A binder to this site on a bacterial DUF1259 domain-containing protein faces a chemically mixed surface. Its helices place lysines and acidic residues beside isoleucines, a proline, a phenylalanine and several small polar side chains, so the binder must cover nonpolar patches without stranding the charged and hydrogen-bonding groups around them.

The target sequence is: MGISHAINFQAIGPNVATTGDFVLPSSEVNPVASTLKINNIAATAIHNHMLSESPRLFFMHFWAVGRPEPIVKIFKSVLDFAK

The starting design is an antibody Fv: VH: EVQLQESGPSLVKPSQTLSLTCSVTGDSITSGLWSWIRKFPGNKLEYMGYIDDDGDTYYHPSLKSRISITRDTSKNQHYLQLSSVTTEDTATYYCANGPLAYWGEGTLVTVSA VL: DIVLTQSPATLSVTPGDSVSLSCRASQSVYEFLHWYQQKSHESPRLLIKYATVLNSGIPSRFSGSGSGTDFTLSINSVETEDFGMYFCQQSFTLPLTFGGGTKLEIK

Residues are numbered sequentially along each chain; binder residues carry the label VH or VL, and unlabelled residues belong to the target. All structures here, and all verdicts on whether a change helps or harms binding, come from computation rather than experiment. Each step modifies the running best, initially the starting design, and is compared with it.

The first step pairs VH L33->Q with VL T93->L. The leucine, in CDR-H1, packs against K37, while the CDR-L3 threonine only grazes I38. Together the substitutions are expected to reduce affinity sharply. The variant cannot be placed reliably on the target, and neither change can be blamed individually.

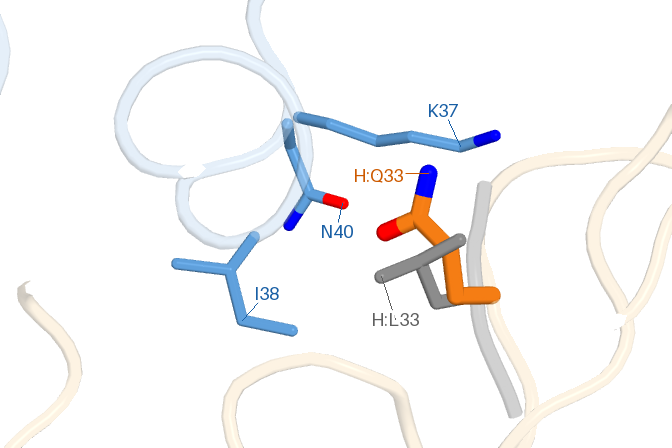
VH L33->Q is shown near K37, I38 and N40, with the old side chain in gray, the new one in orange and target residues in blue. Dashes in these pictures mark polar contacts in a single prediction; only those that persist from model to model count as bonds in the text.

VL Y50->E alters a CDR-L2 tyrosine that hydrogen-bonds to N39 and lies against N39, P70, K73 and I74. A large reduction in affinity is expected, and no dependable binding geometry emerges. Glutamate might seem a partner for K73, but it probably cannot replace a ring spread over proline and isoleucine.

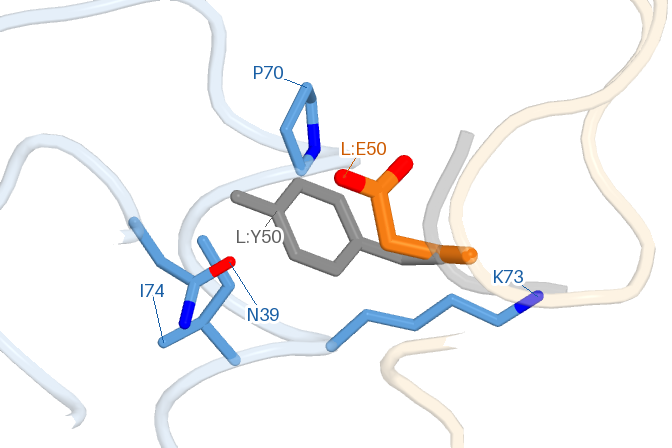
VL Y50->E is shown with N39, P70, K73 and I74.

The next step combines VH G32->D in CDR-H1 with VL L96->Y in CDR-L3, where the original residues just brush N40 and I38, respectively. This pair is expected to reduce affinity greatly, leaving the arrangement of the complex uncertain. Both substitutions add bulk, so crowding is possible, but such faint contacts do not explain the loss.

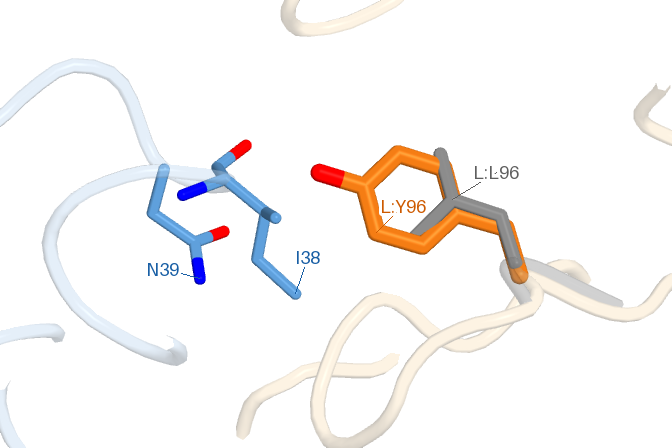
VL L96->Y is overlaid on the earlier pose beside I38 and N39.

VH D52, in CDR-H2, packs against K37 and forms a salt bridge with it. With VH D52->T, expected affinity falls steeply, and the model finds no convincing placement. Threonine is similar in size but neutral, which suggests that the lysine needs its countercharge.

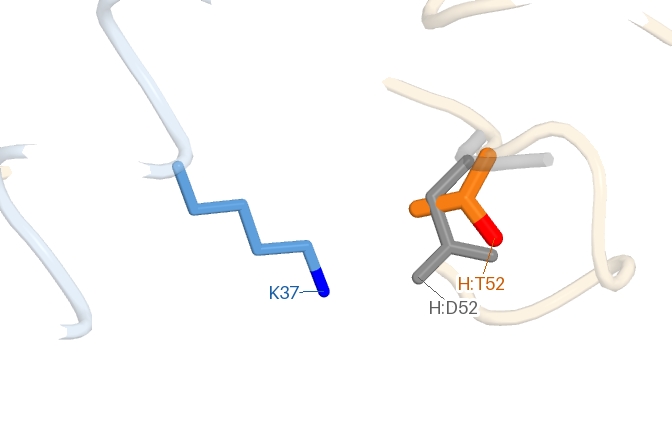
VL-independent substitution VH D52->T is superimposed on the earlier pose next to K37.

VL F32->S and VL V53->R come together. The CDR-L1 phenylalanine rests on T35, N39, I74 and S77, and the CDR-L2 valine on E69, P70 and K73. The combination is expected to reduce affinity severely, and its contacts cannot be assigned with confidence. Serine gives up nonpolar surface and arginine brings positive charge toward K73; either could be responsible.

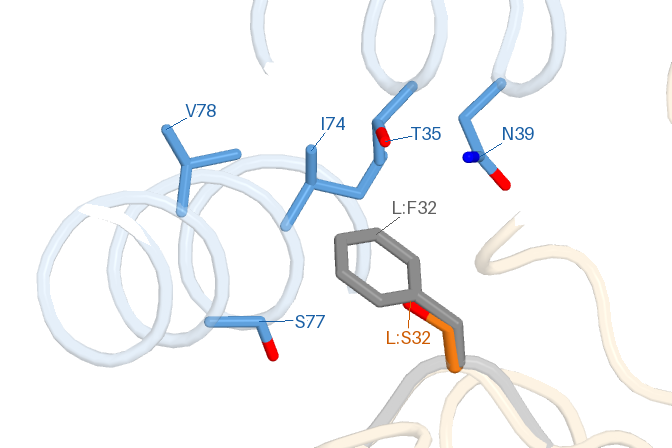
VL F32->S is laid onto the earlier pose among T35, N39, I74, S77 and V78.

VL T93->Y enlarges the threonine that skims I38. On its own, it is expected to reduce affinity by a wide margin, with no trustworthy complex to inspect. The contacts offer little explanation, although the leucine variant also fared badly, and this loop may not accommodate a larger residue here.

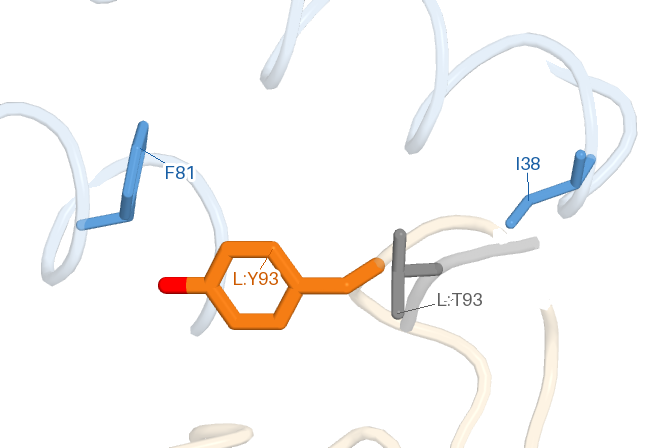
VL T93->Y is shown with I38 and F81.

VH L33->E puts an acid in place of the leucine lying against K37. The expected result is a much lower affinity, and the binding mode is unresolved. The leucine probably covers the hydrocarbon part of the lysine, whose charge VH D52 already meets, so a second carboxylate may be costly to bury.

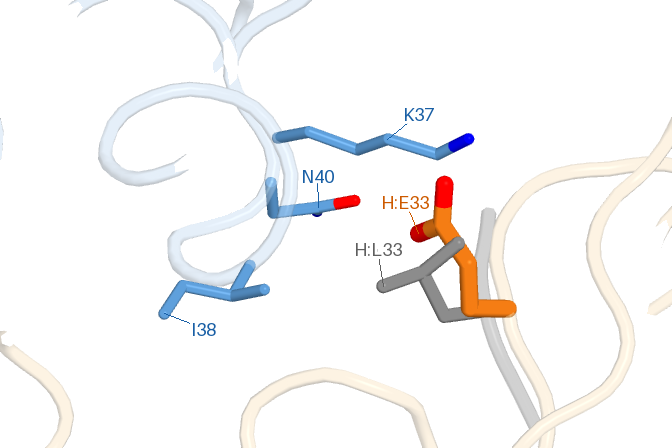
VH L33->E is overlaid on the earlier pose near K37, I38 and N40.

VH Y50->Q replaces the CDR-H2 tyrosine that also flanks K37. This substitution is expected to reduce affinity. Glutamine makes no persistent contact with the target, and VH L33 loses its packing on K37 as well, suggesting that the ring helps hold the lysine among its partners.

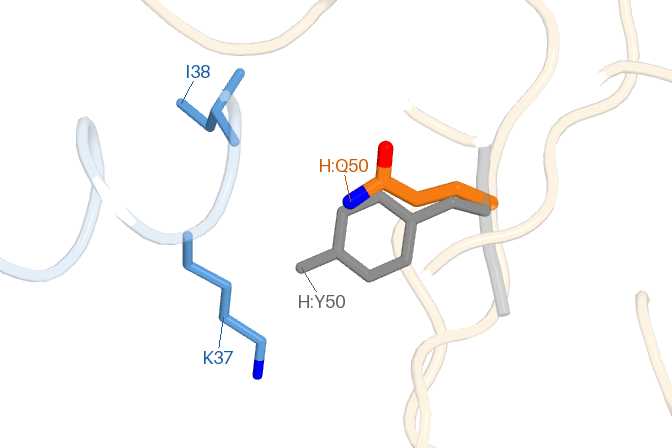
VH Y50->Q is shown beside K37 and I38.

In CDR-L3, VL S91->Y changes a serine that hydrogen-bonds to N39, with both backbone and side-chain interactions. Affinity is expected to drop greatly, and the variant has no well-defined position on the target. Tyrosine retains a hydroxyl, but probably carries it too far out for this close polar fit.

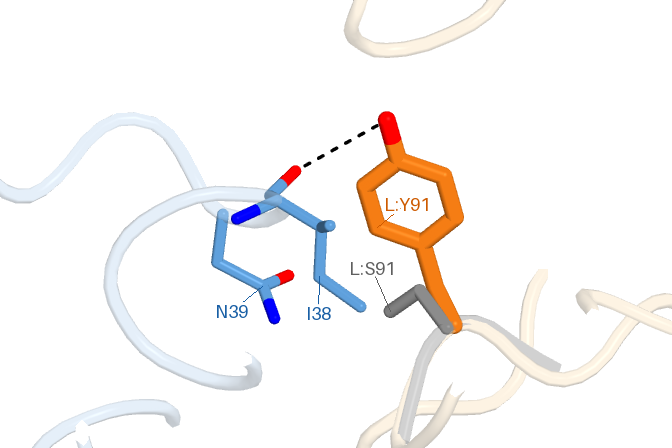
VL S91->Y is shown alongside I38 and N39.

VL Y30->S shortens a CDR-L1 residue that lies over D80 and F81. The change is expected to reduce affinity. Serine instead touches and hydrogen-bonds to S77, apparently a poor exchange for the broad contact of the ring.

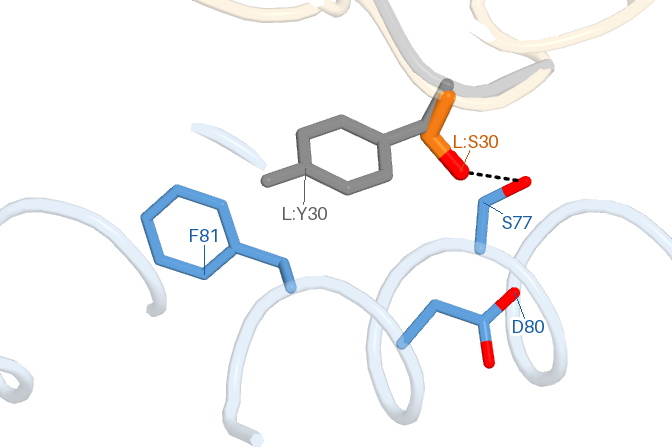
VL Y30->S is shown with S77, D80 and F81.

VH L33->V and VH D52->N together alter two residues packed on K37, the aspartate also supplying the salt bridge. A large reduction in affinity is expected, and the modelled placement is unreliable. Asparagine preserves shape but removes charge, so the result agrees with that for threonine, although this step does not separate the two substitutions.

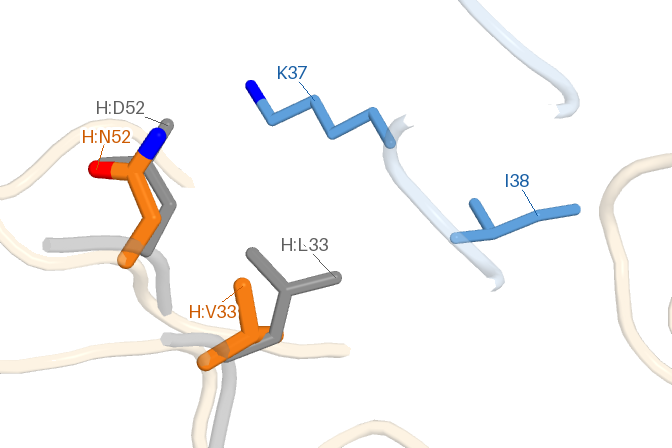
VH D52->N and VH L33->V are superimposed on the earlier pose near K37 and I38.

VL F32->R introduces a charge where the phenylalanine contacts T35, N39, I74 and S77. It is expected to reduce affinity drastically, with no credible bound structure. These neighbors offer no acid to pair with arginine, and I74 probably favors a nonpolar partner.

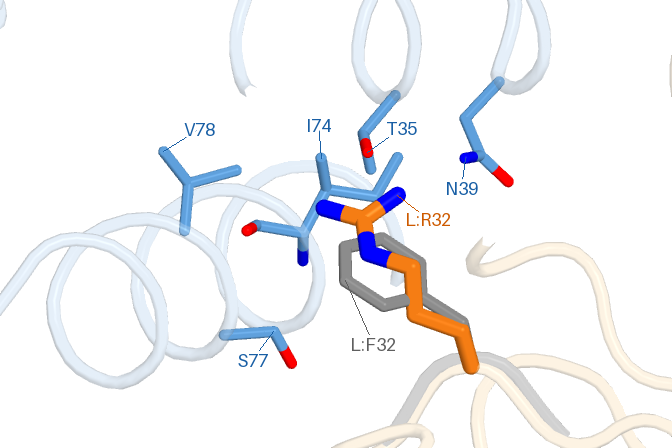
VL F32->R is laid onto the earlier pose among T35, N39, I74, S77 and V78.

VL Y50->N substitutes a small amide for the ring that bonds to N39 and covers P70, K73 and I74. Expected affinity is far lower, and the geometry remains undetermined. Since neutral asparagine fares badly just as glutamate does, the missing ring is a likelier cause than charge.

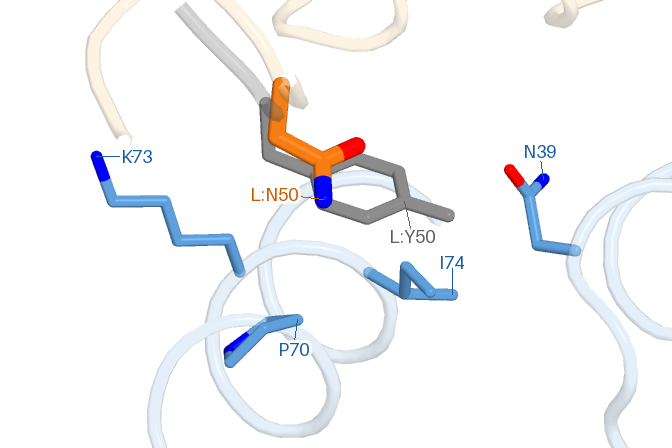
VL Y50->N is shown against N39, P70, K73 and I74.

Another step joins VH L33->V, at the leucine packed on K37, to VL T52->D, at a CDR-L2 threonine hydrogen-bonded to K73. The pair is expected to leave affinity essentially unchanged, and the starting design remains the running best. Valine still packs on K37 and the new aspartate forms a salt bridge with K73, but VH D52 loses its packing on K37. Gains and losses may cancel. Valine is tolerated in this setting, which points toward VH D52->N as the main problem in the earlier pairing.

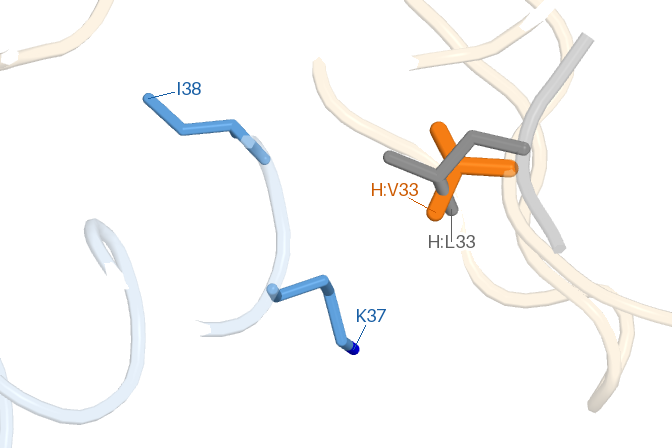
VH L33->V is shown with K37 and I38.

VL F92->K replaces a CDR-L3 phenylalanine that packs on F81 and makes a backbone hydrogen bond to T35. It is expected to enhance affinity, and the variant becomes the running best. Lysine keeps both interactions, presumably laying its methylene groups against F81 while its charge reaches water. The unchanged contacts do not account for the gain.

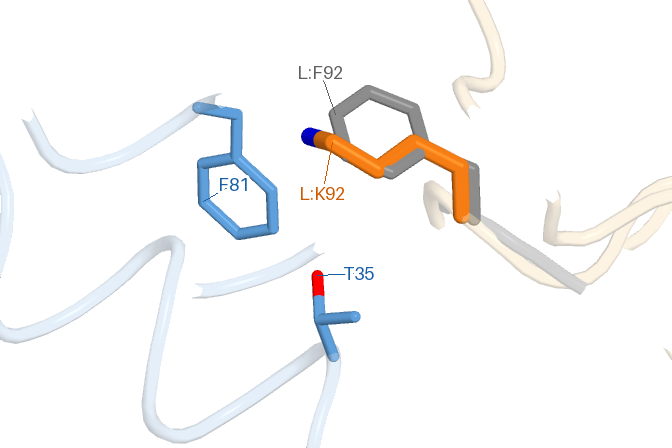
VL F92->K is shown near T35 and F81.

On this background, VL E31->Y and VL F32->L change adjacent CDR-L1 residues. The glutamate has a salt bridge with K73 and a backbone hydrogen bond to S77; the phenylalanine touches T35, N39, I74, S77 and now F81. The two are expected to enhance affinity, and both join VL K92 in the running best. Tyrosine lies along K73 and K76 and keeps the backbone bond, while leucine packs only on I74 and S77. VL Y30 gains contact with S77, and VL V53 loses contact with K73. Covering the lysine stems may compensate for the salt bridge, and leucine, unlike serine or arginine, keeps its position nonpolar. Neither substitution can be credited alone.

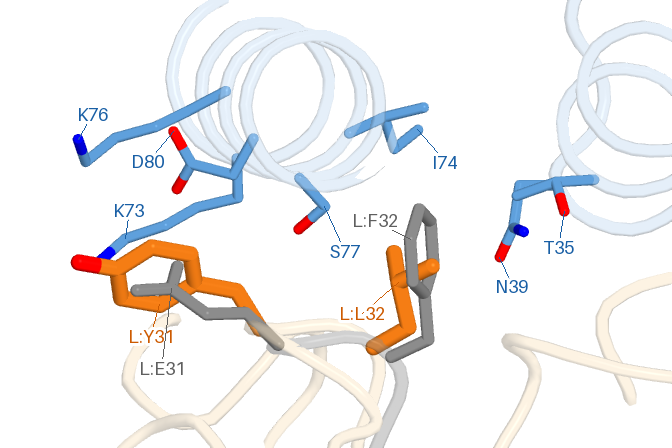
VL F32->L and VL E31->Y are shown with T35, N39, K73, I74, K76, S77 and D80.

VL Y31->R then replaces the tyrosine that rests on K73 and K76 and bonds through the backbone to S77. A reduction in affinity is expected, so tyrosine stays. Arginine retains those contacts and adds a salt bridge with D80, but its charge sits close to K73, and the repulsion probably outweighs the new pairing.

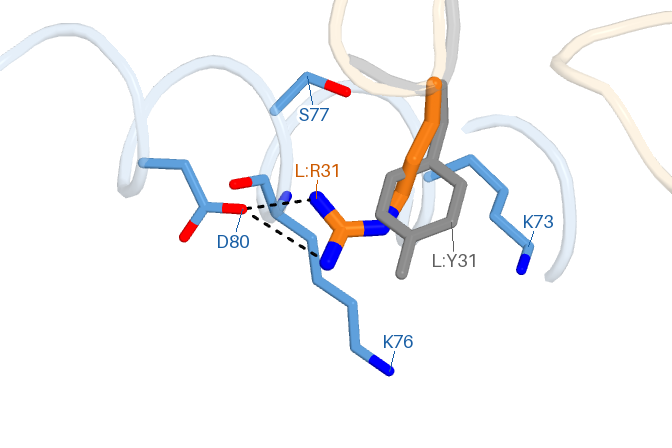
VL Y31->R is shown among K73, K76, S77 and D80.

The best design overall therefore carries VL E31->Y, VL F32->L and VL F92->K. It is expected to enhance affinity greatly over the starting design, though its modelled interface is only moderately certain.

Its sequence is: VH: EVQLQESGPSLVKPSQTLSLTCSVTGDSITSGLWSWIRKFPGNKLEYMGYIDDDGDTYYHPSLKSRISITRDTSKNQHYLQLSSVTTEDTATYYCANGPLAYWGEGTLVTVSA VL: DIVLTQSPATLSVTPGDSVSLSCRASQSVYYLLHWYQQKSHESPRLLIKYATVLNSGIPSRFSGSGSGTDFTLSINSVETEDFGMYFCQQSKTLPLTFGGGTKLEIK

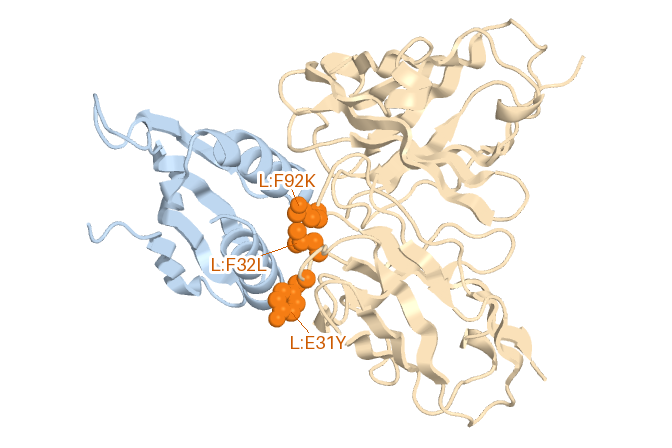
The final complex is shown with the target in pale blue, the binder in pale orange and the side chains that differ from the start as orange spheres.

For this target, the predictions favor enclosing K37 with an acid at VH 52, an aromatic ring at VH 50 and an aliphatic residue at VH 33. Around N39, they favor a small hydrogen-bonding serine at VL 91 and a tyrosine at VL 50 that also covers P70, K73 and I74. In CDR-L1, they favor tyrosine at VL 30 over D80 and F81, and tyrosine at VL 31 along K73 and K76 together with a nonpolar leucine at VL 32 against I74. At VL 92, lysine is preferred to phenylalanine. The changes to avoid are neutralizing VH D52, trading the contacting tyrosines for smaller polar residues, enlarging VL 91 or VL 93, and putting positive charge at VL 31 or VL 32. An added salt bridge is not in itself enough to raise predicted affinity on this surface.